Engineer: The target's only histidine sits on a helix in the binding site, near the edge of a sheet. The target is a DUF3858 domain-containing protein from Cytophagales, possibly just one domain of it.

Its sequence is: MPTGYEVEELPKSAAITLPDNGGRFQYVVAPTAGGLQVVSRISFNKAAYSAEEYANLREFYSLIVAKHAERIVLKKKL

The starting design, a 77-residue minibinder, is: GIIRIKIDREEFERLLREANDEDDDDDDDEVEVIPAFGGAQEIVEEAFARIINDSLNGEPGEPVTIELVITLPFAPN

Folding the sequences together gives this model.
């Protein structure tokens, strides 16, 4: 049997794409039959990035880090 | 390449226990708090650093996909 917890707070789903199809971050929070599934998918679509793209890459990284740091808050059932 | 990290029921229960051992987050007895992908930050950071370094050094890498999956087993319904 799964744990006796109910969801109090969840991170919201998000999707971010880099310009020129340079990458994608997709963060999905979805209920499942047995509980909850959270998927964080990060794609870097290029073999190399130019110096002009580094500011976008840094912002991309910062958004991913912030999203990953969001907490899942569960409340224990009686 | 593709990097996949999957957290199953046993791993989730371990992470929950470790999170509850943190003194700083112990001020709410009826609420359990789980850092979603905080434990995977080092992996993401290393991937970013590598992509930047490879681009700066003129060593083309390959497209990379990182997929982190957490499956949290709750009370069923």
């Amino acid at each position: 049997m799964p744990t006796g917890y109910e969801v109090e707070e969840l991170p919201k789903s998000a999707a971010i794409t880099l310009p020129d199809n340079g990458g994608r971050f997709q963060y999905v929070v979805a209920p499942t039959a047995g509980g909850l599934q959270v998927v964080s998918r990060i794609s870097f679509n290029k073999a190399a990035y130019s110096a002009e793209e580094y500011a976008n890459l840094r912002e991309f990284y910062s958004l991913i880090v912030a999203k990953h740091a969001e907490r899942i808050v569960l409340k224990k059932k009686l | 390449g593709i990097i996949r990290i999957k957290i199953d029921r046993e791993e989730f229960e371990r992470l929950l226990r470790e999170a509850n051992d943190e003194d700083d987050d112990d001020d709410d007895d009826e609420v359990e708090v789980i850092p979603a992908f905080g434990g995977a930050q080092e992996i993401v950071e290393e991937a970013f650093a590598r992509i930047i370094n490879d681009s700066l050094n003129g060593e083309p890498g390959e497209p990379v996909t990182i997929e982190l999956v957490i499956t949290l087993p709750f009370a069923p319904n």

How do they fit together?

Analyst: Every structure and binding effect here is a prediction, computed rather than measured. The binder's second strand pairs with target I72 and L74, and its third with the target strand from L36 to F44. Its second helix lies against target F44, Y54, L57 and Y61, near that histidine, H68.

Engineer: The first trial makes binder changes R9Q/E32L/F48V. R9 has no steady contact, E32 rests on target Y5, and helix residue F48 meets target F44, L57, F60 and Y61. What happens?

Analyst: The set is predicted to boost binding and becomes the best design so far. L32 keeps the Y5 contact, V48 settles against target I42, F44 and Y61, and Q9 grazes target P2. Leucine may suit the aromatic ring better than glutamate does, though no change is isolated.

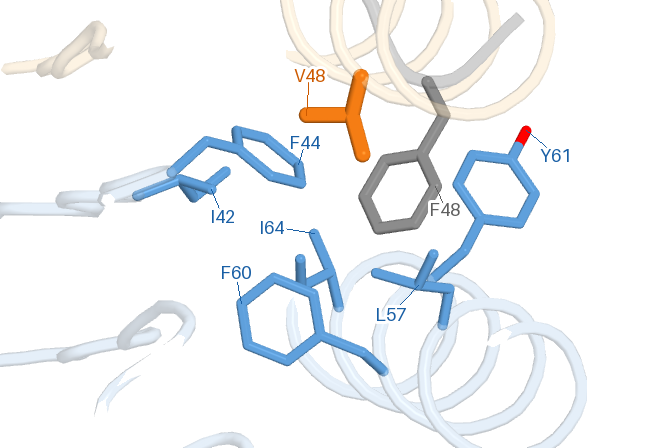
Binder F48V beside target I42, F44, L57 and Y61, with the old side chain gray, the new one orange and target residues blue. Here and below, any dashes link polar atoms that lie close in one sampled model; the discussion ignores those that don't recur across predictions.

Engineer: On that design, L32I/G61D/L68K? These residues make backbone hydrogen bonds to target L74, A47 and S40, respectively.

Analyst: A large predicted loss. The binder has no reliable modelled placement, so contacts cannot explain it. Charge at strand position 68, or a side chain on the loop glycine, might disturb the pairing.

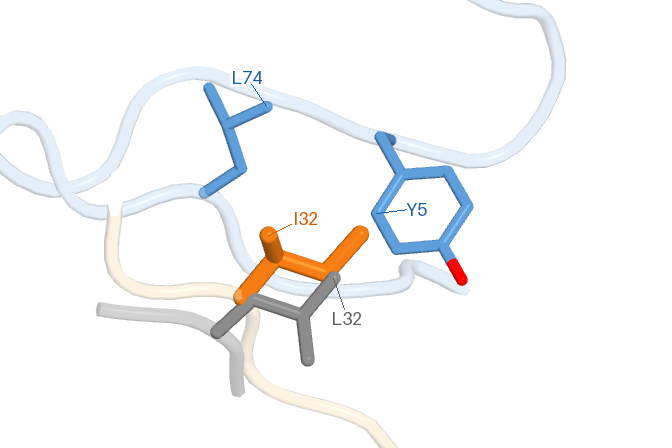
Binder L32I with target Y5 and L74.

Engineer: What about V33W/E45G/L72Q? V33 touches target R71, E45 meets target V65 and H68, and L72 lies on target L36.

Analyst: Predicted binding is about unchanged, so these are not kept. W33 adds target V73, G45 loses the helix contacts, and Q72 keeps its pairing while hydrogen-bonding to the target's M1 backbone. Gains and losses may cancel.

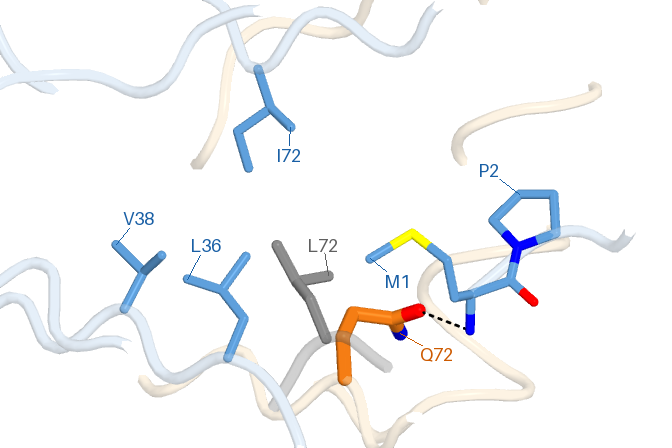
Binder L72Q with target M1, L36 and I72.

Engineer: Next is V48Y/E62P/V69I. V48 sits among target I42, F44 and Y61, E62 grazes target K46 and A47, and V69 covers target Q37 and V39.

Analyst: This is expected to reduce affinity. Y48 trades I42 for target L57 and R58, I69 keeps its partners, and P62 has none. Binder Q41 and E45 let go of target H68, though binder F37 and G38 regain it. The cause is unclear.

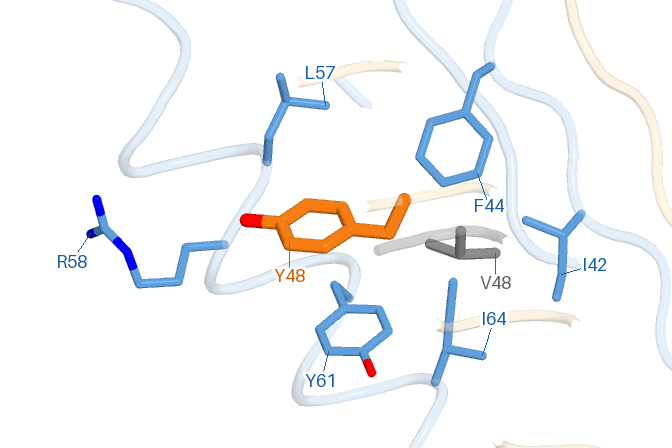
Binder V48Y with target I42, F44, L57, R58 and Y61.

Engineer: And D25E/Q41T/I70L? D25 has no steady partner, Q41 leans on target H68, and I70 pairs with and rests on target V38.

Analyst: The design is predicted to bind more weakly. E25 stays free, T41 shifts to target V65, and L70 keeps only the backbone bond. Binder E45 also leaves H68, so looser contact between the helices may contribute.

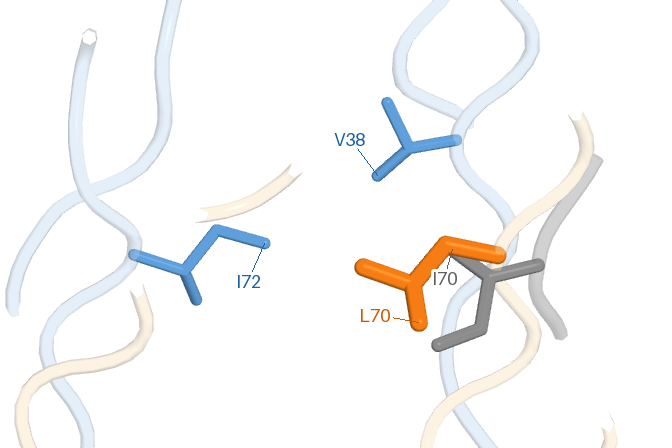
Binder I70L with target V38 and I72.

Engineer: Consider L32I/E67L/P76N. L32 lies on target Y5, E67 forms a salt bridge with target R41, and P76 skims target V7, P31, G35 and L36.

Analyst: These are predicted to destabilize the complex greatly. I32 keeps its contacts and N76 grazes target T3 and A33. L67 touches the arginine but cannot pair with its charge, a plausible cost. L32I is also suspect, appearing in both large losses so far.

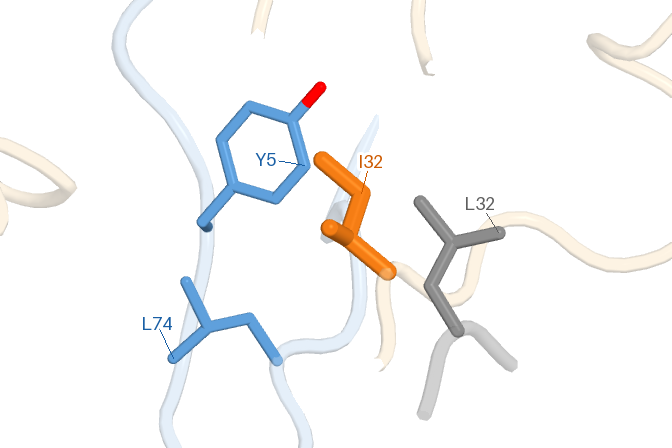
Binder L32I beside target Y5 and L74.

Engineer: How does V33A/I70L/F74W fare? V33 touches target R71, I70 target V38, and loop residue F74 target P2, Y5, V7 and L74.

Analyst: It is expected to enhance affinity, and all three carry forward. A33 and L70 keep those partners. W74 lies against target M1, P31 and G34 through L36, hydrogen-bonding to the backbone of target T32 and A33. Tryptophan's broader ring and donor nitrogen may help. I70L has now appeared on both sides, so it is hardly decisive alone.

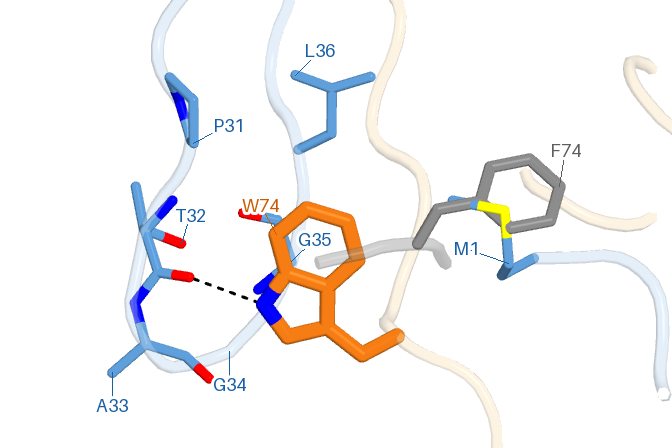
Binder F74W with target M1 and P31 through L36.

Engineer: From there, P35N/E67F/V69A? P35 rests on target R71, E67 bridges to target R41, and V69 covers target Q37 and V39.

Analyst: Predicted binding falls steeply. N35 moves to target A69, F67 touches R41 without a salt bridge, and binder A69 hardly reaches the opposite strand. Both replacements of E67 accompany large losses, suggesting its charge matters, though thinner packing at 69 could contribute.

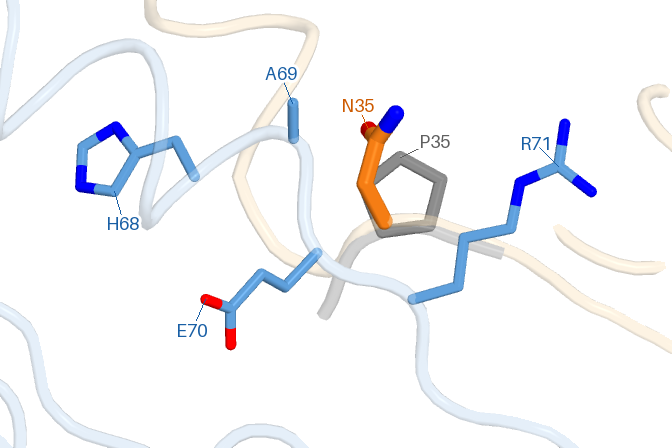
Binder P35N with target H68, A69, E70 and R71.

Engineer: Take D29N/Q41L/E45D. D29's backbone bonds to target Y5, Q41 and E45 both meet target H68, and E45 also meets target V65.

Analyst: This combination is predicted to diminish binding. N29 and L41 keep their contacts, while the shorter D45 only brushes target Y61. Yet glycine at 45 came with no net change, so losing polarity at 41 may matter more.

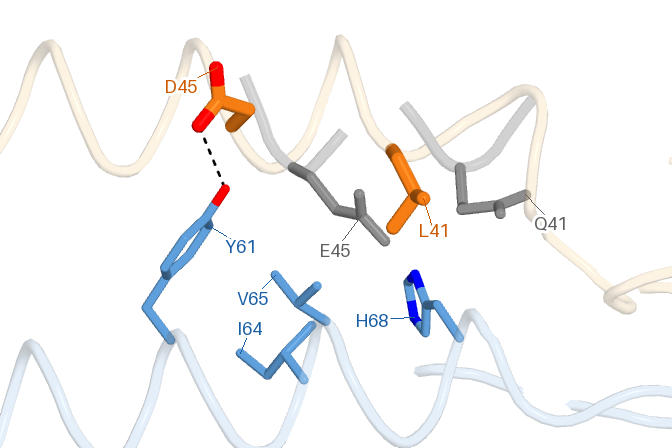
Binder Q41L/E45D with target Y61, V65 and H68.

Engineer: What of L32Y/F37W/I52R? L32 sits on target Y5, F37 on target Y27, V38 and S40, and I52 on target F44 and L57.

Analyst: Affinity is expected to drop sharply. Y32 holds its contacts, and W37 adds target H68 and a hydrogen bond to Y27. R52 leaves its hydrophobic partners for target Y54. New hydrogen bonds may not repay putting a charge in an oily patch.

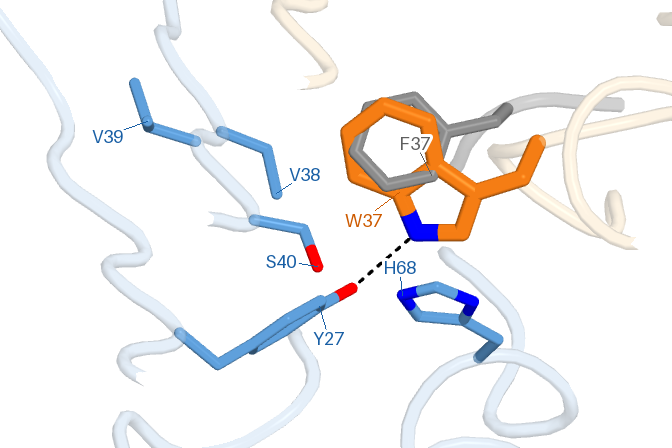
Binder F37W with target Y27, V38, S40 and H68.

Engineer: Now L15R/I34A/V48Y. L15 has no steady contact, I34 pairs with target I72 through its backbone, and V48 meets target I42, F44 and Y61.

Analyst: A predicted gain, making this the best design so far. R15 stays off the target, A34 keeps the pairing, and Y48 spans target F44, L57 and Y61. A ring plausibly suits that aromatic patch, but V48Y was also in a losing trial, so its companions or the surrounding design probably matter.

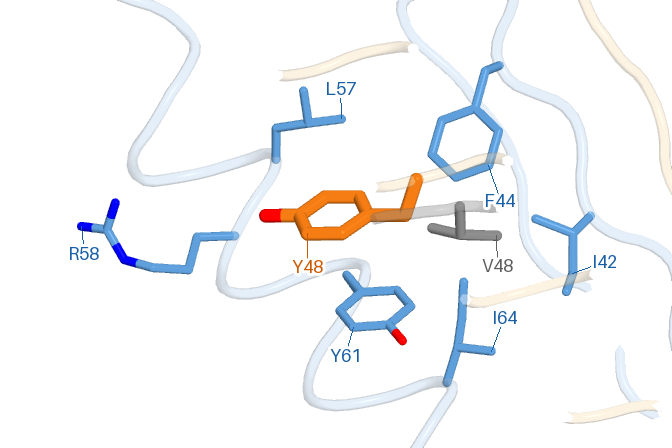
Binder V48Y among target I42, F44, L57 and Y61.

Engineer: Building on it, A34Q/Y48K/P60L? A34 pairs with target I72, Y48 occupies that patch, and P60 grazes target A47 and A48.

Analyst: The design is predicted to bind far more weakly. Q34 and L60 keep the same contacts, but K48 retains only target Y61. Lysine probably serves this patch poorly compared with valine or an aromatic ring.

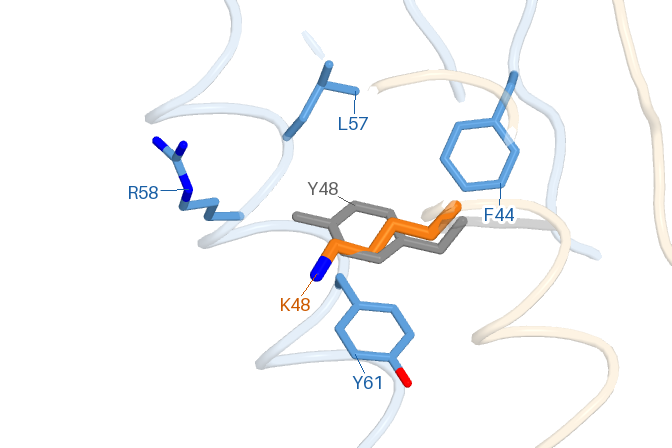
Binder Y48K with target F44, L57 and Y61.

Engineer: Then P35K/Q41N/L68H? P35 touches target R71, Q41 hydrogen-bonds to target H68, and L68 pairs with and rests on target S40.

Analyst: Expected affinity holds roughly level, and the changes are dropped. K35 moves to target A69, and the binder's new H68 keeps the backbone pairing. N41 preserves the bond to the target histidine and adds one to target V65's backbone, so either amide seems to serve.

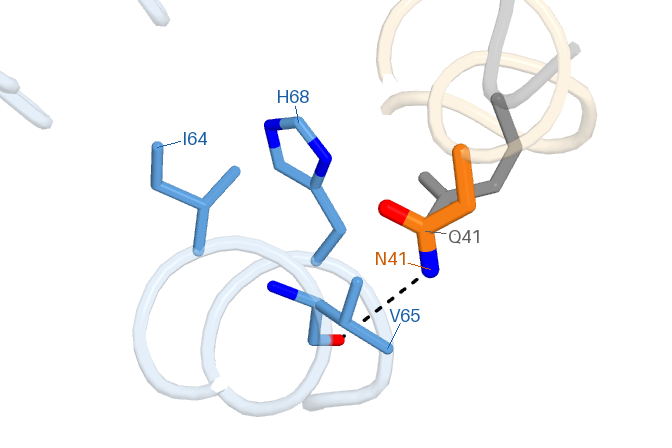
Binder Q41N with target I64, V65 and H68.

Engineer: How about E30V/Q41K/L56E? E30 touches target K75 and pairs with K76, Q41 bonds to target H68, and L56 lies on target Y54.

Analyst: They are predicted to destabilize the complex. V30 and E56 keep their partners, while K41 loses steady contact. The missing histidine bond may count, as may removing an acid beside the target's lysines.

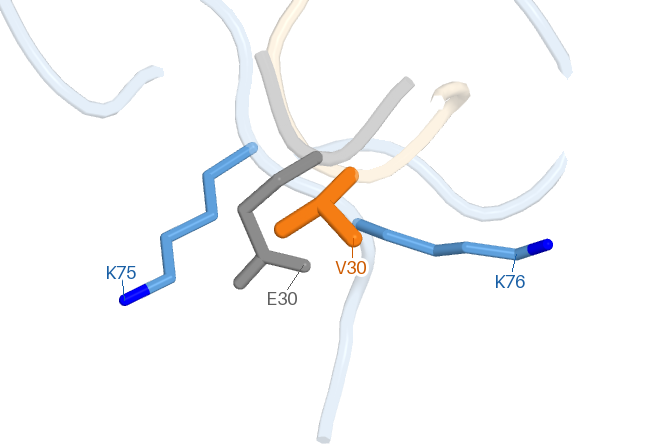
Binder E30V with target K75 and K76.

Engineer: And F37Y/L56R/L68V? F37 covers target Y27 and V38 through S40, L56 meets target Y54, and L68 meets target S40.

Analyst: The predicted loss is large. Y37 adds hydrogen bonds to the backbone of target V38 and V39, R56 stays on Y54, and V68 keeps only its pairing. Histidine also lost that packing without net harm, so it explains little. The hydroxyl at 37 might crowd the strands, but the contacts don't settle it.

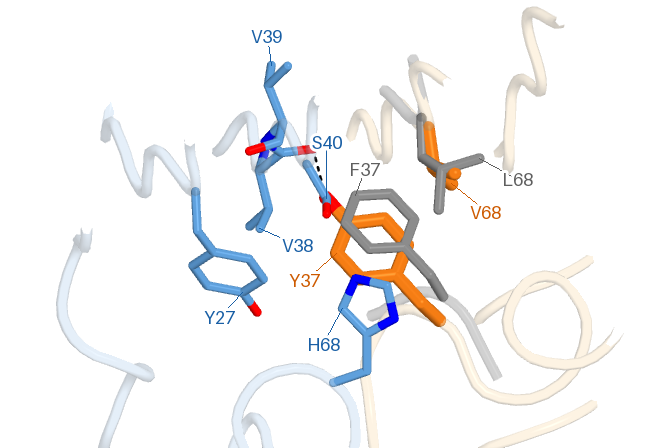
Binder F37Y/L68V with target Y27, V38, V39, S40 and H68.

Engineer: What follows from A34G/V69I/L70A? A34 pairs with target I72, V69 covers target Q37 and V39, and L70 rests on target V38.

Analyst: These are predicted to diminish binding severely. The backbone bonds survive and I69 keeps its partners, but A70 no longer packs against V38. A cavity there, plus a flexible glycine in a strand, may loosen the sheet.

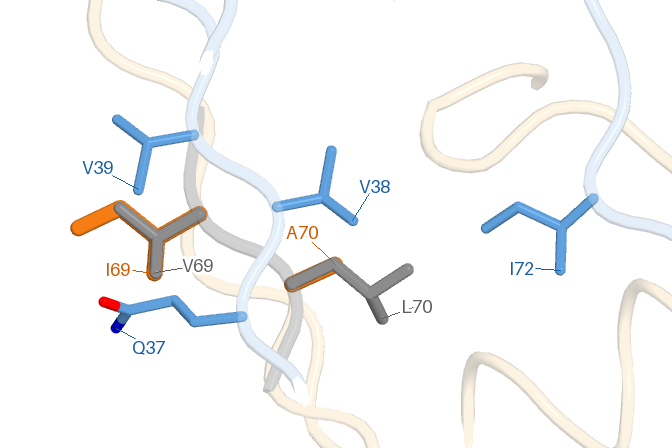
Binder V69I/L70A with target Q37, V38, V39 and I72.

Engineer: And E30D/W74L/N77Q? E30 touches target K75, W74 now contacts target M1, P2, V7 and L74, and N77 bonds to target V7's backbone.

Analyst: The set is expected to reduce affinity. D30 shifts its packing to target K76, and Q77 loses its bond. Binder L74 keeps M1 and reaches target G34 and G35, but gives up the rest, probably because it is smaller.

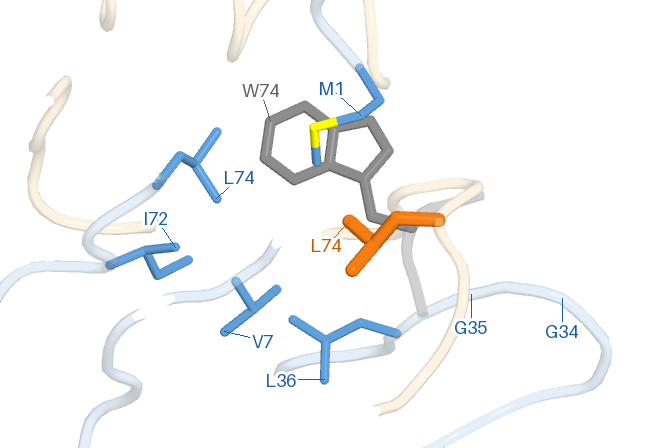
Binder W74L with target M1, V7, G35 and L74.

Engineer: Which design comes out best overall?

Analyst: The one carrying R9Q/L15R/E32L/V33A/I34A/F48Y/I70L/F74W. It is predicted to bind far more tightly than the start, with a confidently modelled interface.

Its sequence is: GIIRIKIDQEEFERRLREANDEDDDDDDDEVLAAPAFGGAQEIVEEAYARIINDSLNGEPGEPVTIELVLTLPWAPN

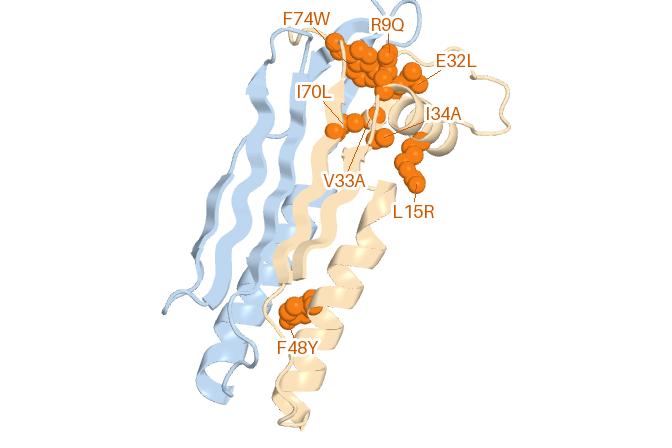
The final complex, with the target pale blue, the binder pale orange and side chains that differ from the start as orange spheres.

Engineer: So what does this target want from a binder?

Analyst: The changes come in groups, so single preferences are inferences. The predictions favor backbone pairing along both target strands, through binder positions 30 to 34 and 64 to 72. They favor leucine at 32 against target Y5, phenylalanine at 37 by target Y27, leucine or isoleucine at 70 over target V38, and tryptophan at 74 near the target's N-terminus. The patch around target F44, L57 and Y61 suits an uncharged, largely hydrophobic residue at 48. Among polar contacts, they favor glutamate at 67 facing target R41, an amide at 41 facing target H68, and glutamate at 30 near the lysines.

They weigh against positive charge at 48 or 52, charge at 56, glycine at 34, alanine at 69 or 70, and larger rings at 37, even when those add hydrogen bonds.